Q: The target is an HPt domain-containing protein from an unclassified Bacteriovorax.

Target sequence: MSANEMTDVFVDEVKLIKVELSGYLTEMMKTKIDHVDRSFFEKFGQAVDRIYGTAATMGYSEIADYCKAIKDVTYMASRSDNMQGHKKVIRMMIECIQNLEEMCSWIYKPKEITLHKNKLIAEVRRAERLNKQEFYSVDKKSCA

Starting binder: MVNLSAELKGMGPGEALAVVIPFFKSRFLGVEMYASLDDEELKLIRRFAKSNLKENLELAKEQGVTDEEVEKTLKELMKEFDKEIEKRKKKR

Backbone model:
Amino acid sequence: MSANEMTDVFVDEVKLIKVELSGYLTEMMKTKIDHVDRSFFEKFGQAVDRIYGTAATMGYSEIADYCKAIKDVTYMASRSDNMQGHKKVIRMMIECIQNLEEMCSWIYKPKEITLHKNKLIAEVRRAERLNKQEFYSVDKKSCA
Amino acid sequence: MVNLSAELKGMGPGEALAVVIPFFKSRFLGVEMYASLDDEELKLIRRFAKSNLKENLELAKEQGVTDEEVEKTLKELMKEFDKEIEKRKKKR
């Protein structure tokens, strides 16, 4: 399988998972924020974890780090009743779907890839700060 | 969770639009969470909704929906979305 064929397989997988992610987000939005079904945070994270696994295997390290960071923050949100934390994570989930849409295009464009990788690095740092600020009391063992 | 790509295959253009339009409405209209969100969050939701709709209308185009019908449908549904957002903001 050529390098282009492997990238096509990855992009096809991401496109399918993105549909799944959009579904979890829209189901979650059916309630007001203080009644959110927190299991949708975990379901979102589990789906992103599948992208993380494939990206890590293929050596897309910045994409893998980003997906892991989104997985980690959604798992923390699933274990918390912090409404402000939930609003911030929902914002990141929407942005994640948008970032994955963009990635399916820029992954084929070597001239643009550094700018997009730098954006993902910044998003990892945002997710790590959010975990510390809003979810510091959550049992980290249950989020492995 | 419905994957419209598979659902639309083999349909004519009228049938494809008859699937895409209610799919958008069921996901993005009548949404309880909008009343809980601030303006920045609602702007992100609008971008998400529009992007999702555009993606599904591109799938419908593969089934023969014209560019003109796609643009008309996009404008009409986003207008309905914007009315919903304004209605929900007034209930906050």
């Amino acid at each position: 399988m050529s390098a282009n064929e492997m990238t096509d397989v990855f992009v096809d997988e991401v496109k399918l998972i993105k549909v799944e992610l959009s579904g979890y987000l829209t189901e979650m939005m059916k309630t007001k924020i203080d009644h959110v079904d927190r299991s949708f945070f975990e379901k979102f994270g589990q789906a992103v974890d599948r992208i993380y696994g494939t990206a890590a295997t293929m050596g897309y390290s910045e994409i893998a780090d980003y997906c892991k960071a989104i997985k980690d923050v959604t798992y923390m949100a699933s274990r918390s009743d912090n409404m402000q934390g939930h609003k911030k994570v929902i914002r990141m989930m929407i942005e994640c779907i948008q970032n994955l849409e963009e990635m399916c295009s820029w992954i084929y464009k070597p001239k643009e890839i550094t700018l997009h990788k730098n954006k993902l690095i910044a998003e990892v740092r945002r997710a790590e700060r959010l975990n510390k600020q809003e979810f510091y009391s959550v049992d980290k063992k249950s989020c492995a | 969770m419905v994957n419209l790509s598979a659902e639309l295959k083999g349909m004519g253009p009228g049938e494809a639009l008859a699937v895409v339009i209610p799919f958008f409405k069921s996901r993005f209209l009548g949404v309880e969470m909008y009343a809980s969100l601030d303006d920045e969050e609602l702007k992100l939701i609008r971008r998400f909704a529009k992007s999702n709709l555009k993606e599904n209308l591109e799938l419908a185009k593969e089934q023969g929906v014209t560019d003109e019908e796609v643009e008309k449908t996009l404008k009409e549904l986003m207008k309905e979305f914007d009315k919903e957002i304004e209605k929900r903001k007034k209930k906050r």

A: All structures and binding changes here are computational predictions, not measurements.

Q: What do the binder mutations M1Y, N3L, V31A and E40N do?

A: Binder Met1 touches target Glu20 and Gly23, Val31 touches target Met29, and the other two only graze the surface. The mutant is computed to be unfavorable. Of those contacts, only the one with Glu20 disappears, and the cause is unclear. The starting binder remains the parent sequence.

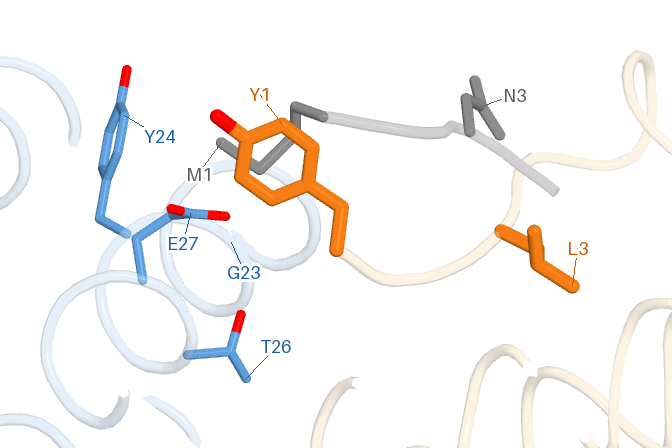
M1Y and N3L near target Gly23 and Tyr24, with the old binder overlaid on the new pose (old side chains gray, new orange, target blue). In every panel, a dashed line is a polar contact in that particular model; a bond that most other predictions lack is treated as absent in the text.

Q: What about M33G, E41D, A49V and R88Y?

A: Binder Met33 nestles among target Met28, Met29, Ile33, Val36 and Ile90, while Glu41 forms salt bridges with target Lys87 and Arg91. The others lack steady contacts. This is computed to be strongly unfavorable. Asp41 keeps only the Arg91 bridge, and glycine gives up both hydrophobic packing and backbone hydrogen bonds, probably the larger cost.

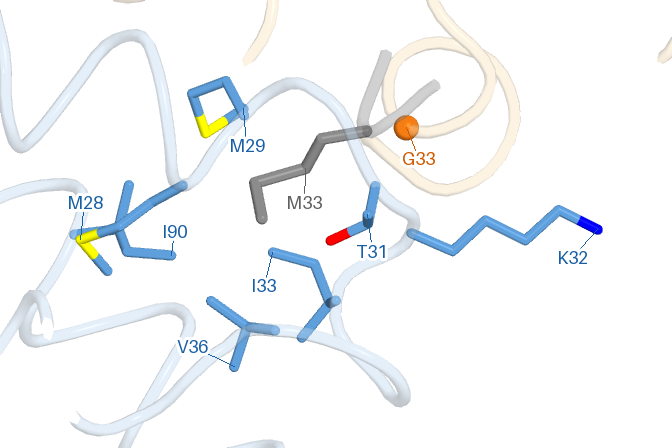
M33G beside target Met28, Met29, Ile33, Val36 and Ile90.

Q: And R27V, F28W and E41N?

A: Binder Arg27 hydrogen-bonds to target Thr26, which Phe28 also touches, and Glu41 supplies its two bridges. The computed effect is unfavorable. Val27 loses the hydrogen bond, while Asn41 bonds to the target's Lys87 backbone. Both bridges vanish, so weaker charge pairing may contribute.

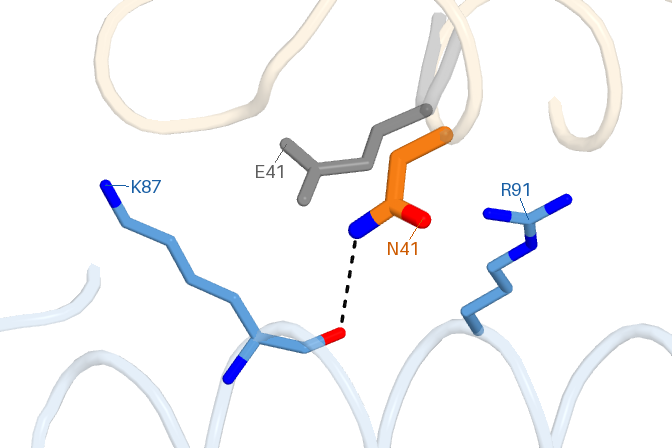
E41N beside target Lys87 and Arg91.

Q: How do R27Y, S36L, E41K and L44T fare?

A: Besides Arg27 and Glu41, these replace Ser36, which bonds to the target's Ile33 backbone, and Leu44, which rests against target Arg91 and Ile94. They are computed to be highly unfavorable. No reliable binding arrangement emerges, though lysine facing two positive target residues plausibly causes repulsion.

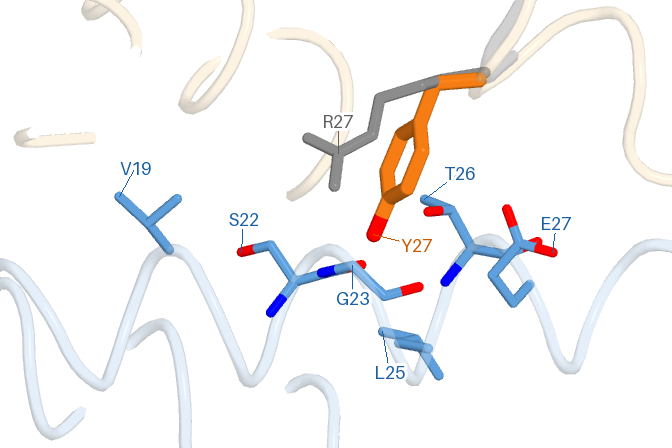
R27Y near target Ser22 and Thr26, overlaid on the parent's pose.

Q: What happens with E32Y, M33T and D38W?

A: Binder Glu32 touches target Lys30 and Thr31, Met33 fills its hydrophobic patch, and Asp38 skims target Lys87 and Arg91. The computed result is strongly unfavorable. The binder's placement is uncertain, but short, polar threonine may replace methionine poorly.

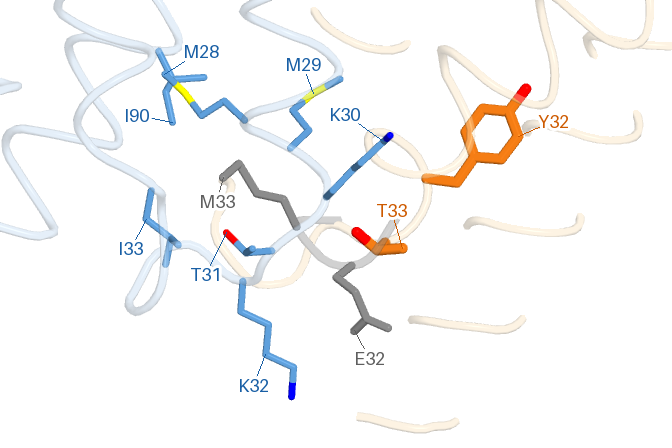
M33T and E32Y near target Met29, Lys30 and Thr31, overlaid on the parent's pose.

Q: And E32M, E41D, L44I and R47K?

A: Binder Arg47 lies against target Gln98, and the other three touch the patches around target Lys30 and Arg91. This too is computed to be highly unfavorable. Three mutations are chemically conservative, and without a dependable pose the loss is unexplained.

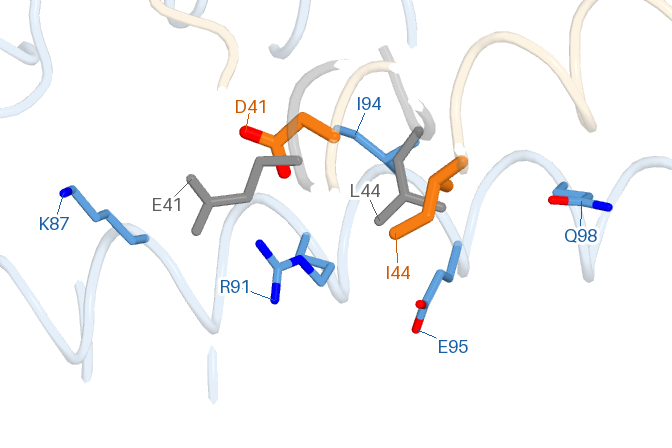
L44I and E41D near target Lys87, Arg91 and Ile94.

Q: What if M33G comes with R47K, E55S and E84D?

A: Alongside Met33 and Arg47, this changes Glu55, which pairs with target Lys18, and Glu84, which has no steady partner. It is computed to be unfavorable. The pose shifts, the Lys18 bridge goes, and Lys47 bonds to target Gln98. Gly33 loses its packing but keeps backbone bonds to target Met29 and Thr31, perhaps softening the damage this time.

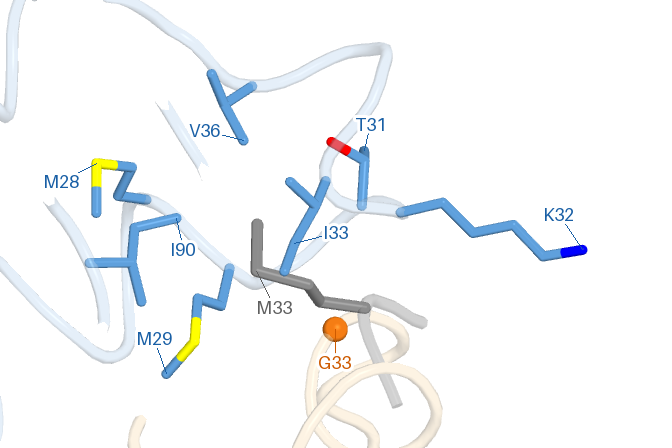
M33G beside target Met29, Thr31 and Ile33.

Q: How about F28I, D38E and E41Q?

A: Binder Phe28 touches target Thr26, while Asp38 grazes the positive pair that Glu41 bridges. The combination is computed to be strongly unfavorable. Its pose is unresolved, so blaming the lost charge or aromatic ring is tentative.

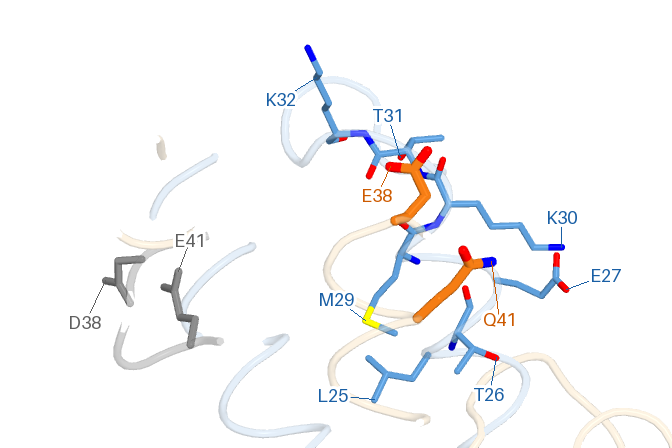
E41Q and D38E overlaid on the parent's pose, with target Thr26, Met29 and Lys30 drawn.

Q: What do V2L, V31A, R47Q and F48Y do?

A: Binder Phe48 sits among target Ser22, Leu25, Thr26, Ile94 and Ile97. Val2 brushes target Val19, and Val31 and Arg47 touch target Met29 and Gln98, respectively. The computed change is highly unfavorable. Tyr48 hydrogen-bonds to Ser22 but retains packing only with Ile97, suggesting that its hydroxyl suits this largely hydrophobic site poorly. Gln47 also scarcely reaches Gln98.

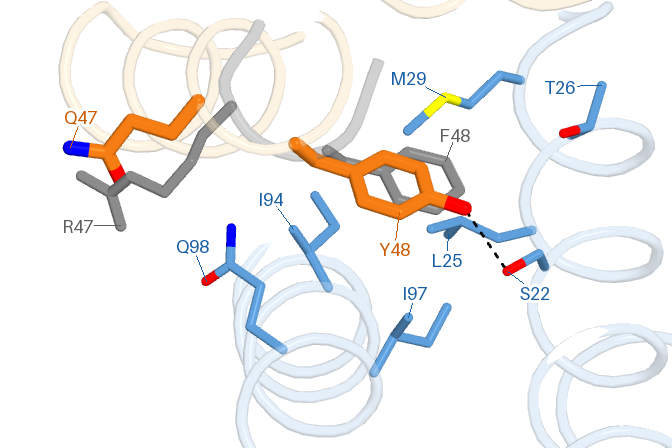
F48Y and R47Q near target Ser22, Ile97 and Gln98.

Q: And V31M, D38W and E41Y?

A: Binder Val31 meets target Met29, and the two acids face target Lys87 and Arg91. This mutant is computed to be unfavorable. Met31 adds contact with target Lys30 and Tyr41 leans on the positive pair, but that packing apparently cannot offset losses that include both salt bridges.

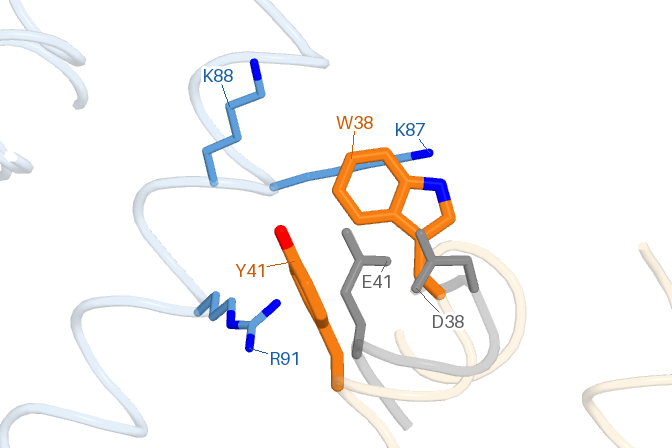
E41Y and D38W near target Lys87, Lys88 and Arg91.

Q: What about E41D, F48W and N52D?

A: Binder Glu41 holds its two bridges, Phe48 occupies the hydrophobic site, and Asn52 grazes target Ser22. The mutant is computed to be favorable and becomes the parent sequence. Trp48 keeps all of phenylalanine's partners and adds target Met29. Asp41 bridges only target Arg91, Asp52 has no steady contact, and Arg27 moves its hydrogen bond to the target's Ser22 backbone. Fuller packing by the larger ring is a likely reason, though no mutant isolates it.

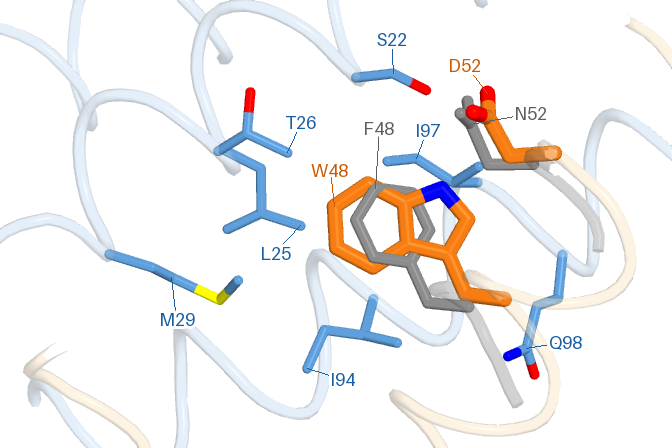
F48W and N52D near target Ser22, Leu25, Met29 and Ile94.

Q: How do E32P, S36D, L37F and K79A affect that parent sequence?

A: Binder Glu32 touches target Lys30 and Thr31, and Ser36 bonds to target Ile33 and Lys87. Leu37 and Lys79 lack steady contacts. Computed to be favorable, all four carry forward into the parent sequence. Pro32 and Asp36 preserve the old contacts, while Phe37 reaches target Lys87 and Ile90. That packing may help, as may proline stiffening the start of its helix.

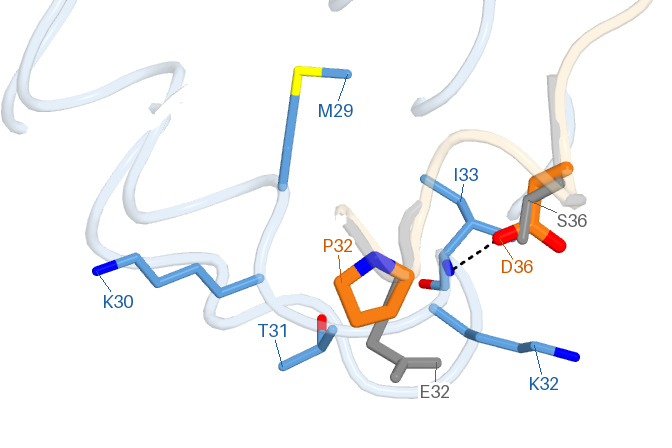
E32P and S36D near target Lys30, Thr31 and Ile33.

Q: What follows from R27T, M33V, W48N and S51H?

A: Binder Arg27 and Ser51 bond to target Ser22 and Glu101, respectively, while Met33 and Trp48 make the broadest contacts. The computed outcome is strongly unfavorable. No clear pose results, plausibly because both hydrophobic anchors shrink and one turns polar.

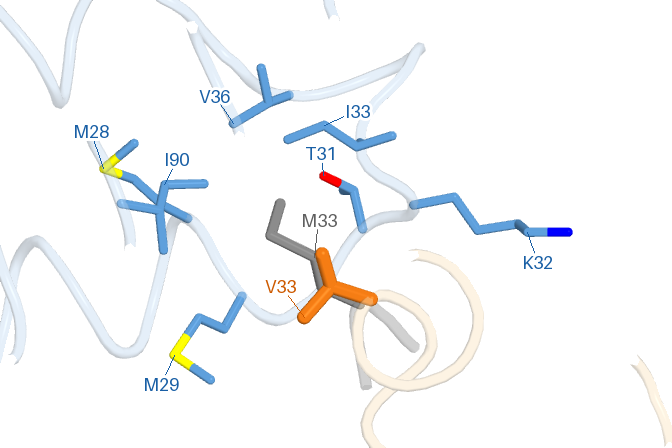
M33V beside target Met28, Met29, Val36 and Ile90.

Q: And S26E, R27N, D41E and K75D?

A: Binder Arg27 contacts target Ser22 and Thr26, Asp41 bridges target Arg91, and the others have no steady partners. This is computed to be roughly neutral, so the parent sequence stays. Asn27 keeps only Thr26, and Glu41 makes just glancing contact. The lost polar interactions therefore seem dispensable in this background.

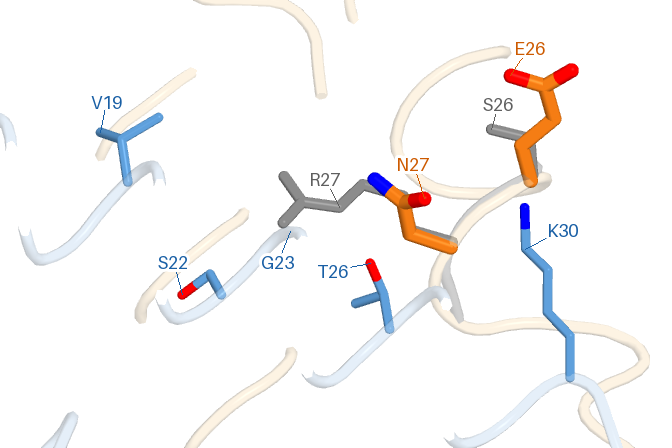
R27N and S26E near target Ser22, Thr26 and Lys30.

Q: What about P32L, L44Y and W48V?

A: Binder Pro32 meets target Lys30 and Thr31, Leu44 lies along target Arg91, Ile94 and Glu95, and Trp48 fills the adjoining site. Replacing them is computed to be highly unfavorable. The placement is unreliable, but valine may leave a cavity and tyrosine may crowd the target helix.

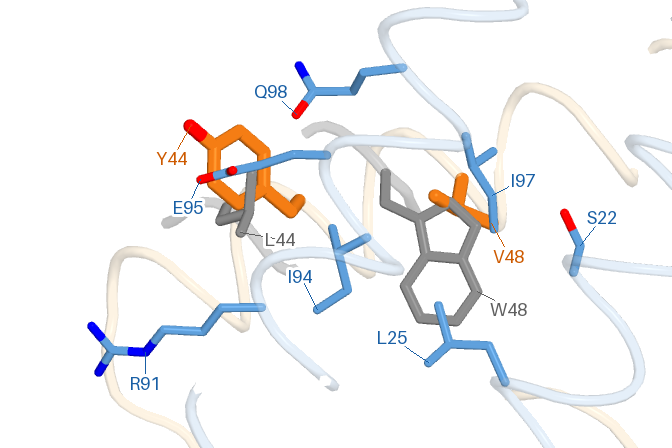
W48V and L44Y near target Leu25, Arg91, Ile94 and Ile97.

Q: How do F28M, D36Q, L44M and R47E fare?

A: Binder Arg47 now hydrogen-bonds to target Gln98, and the first three positions touch target Thr26, Ile33 and Ile94, among others. The computed effect is unfavorable. Those three keep their contacts, but Glu47 hardly reaches Gln98, and binder Arg27 and Met33 each lose a hydrogen bond. These losses may add up.

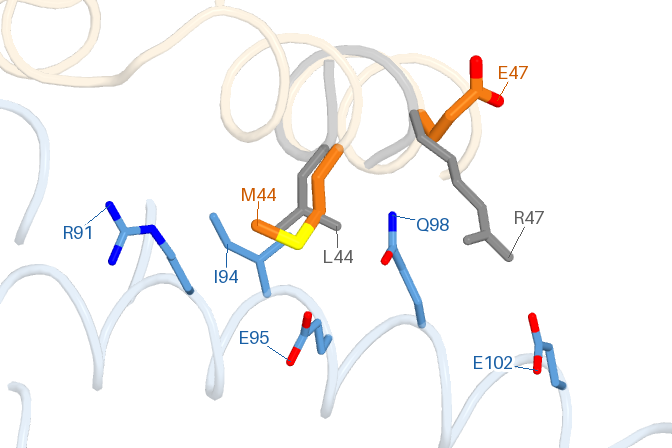
L44M and R47E near target Ile94, Glu95, Gln98 and Glu102.

Q: And N3Q, F28I, D36E and E55A?

A: Binder Asn3 grazes target Leu16, Phe28 touches target Thr26, Asp36 bonds to the target's Ile33 backbone, and Glu55 pairs with target Lys18. The mutant is computed to be strongly unfavorable. All those interactions disappear, suggesting a cumulative loss around the interface's edge.

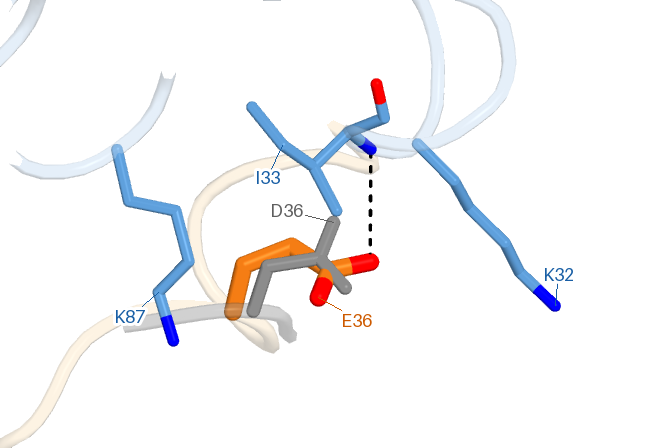
D36E beside target Lys32, Ile33 and Lys87.

Q: Which design comes out best overall?

A: The predictions favor the one carrying E32P, S36D, L37F, E41D, F48W, N52D and K79A, whose interface is modelled with confidence.

Final binder: MVNLSAELKGMGPGEALAVVIPFFKSRFLGVPMYADFDDEDLKLIRRWAKSDLKENLELAKEQGVTDEEVEKTLKELMAEFDKEIEKRKKKR

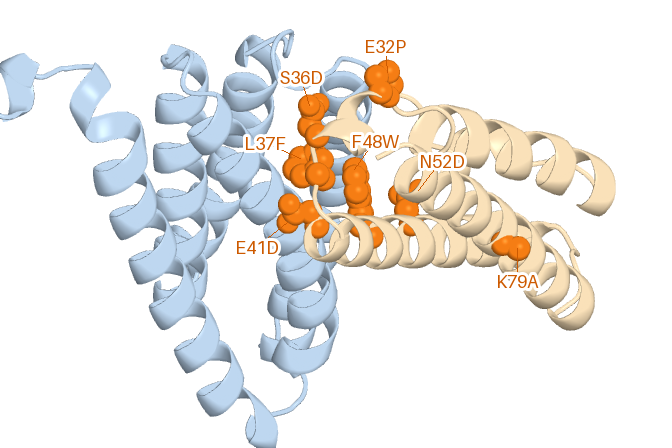
The final complex, with the target pale blue, the binder pale orange and the changed side chains as orange spheres.

Q: What does this target want from a binder?

A: The predictions favor two hydrophobic anchors. Binder Met33 reaches the patch around target Met29, Ile33 and Ile90, backed by backbone hydrogen bonds, and Trp48 spans target Leu25, Met29, Ile94 and Ile97. Around them, the favored binder has aromatic Phe28 and Phe37, aliphatic Leu44 and Ile45, and Pro32 opening a helix.

Its polar contacts include a short hydrogen-bonding side chain at 36, acids at 41 and 55 facing target Arg91 and Lys18, and Arg47 against target Gln98. Position 27 appears more adaptable, and either acid can serve at 41.

Because the mutations come in groups, each preference is an inference. Still, the predictions argue against shrinking either anchor, putting tyrosine at 48 or isoleucine at 28, and removing or reversing the charge at 41.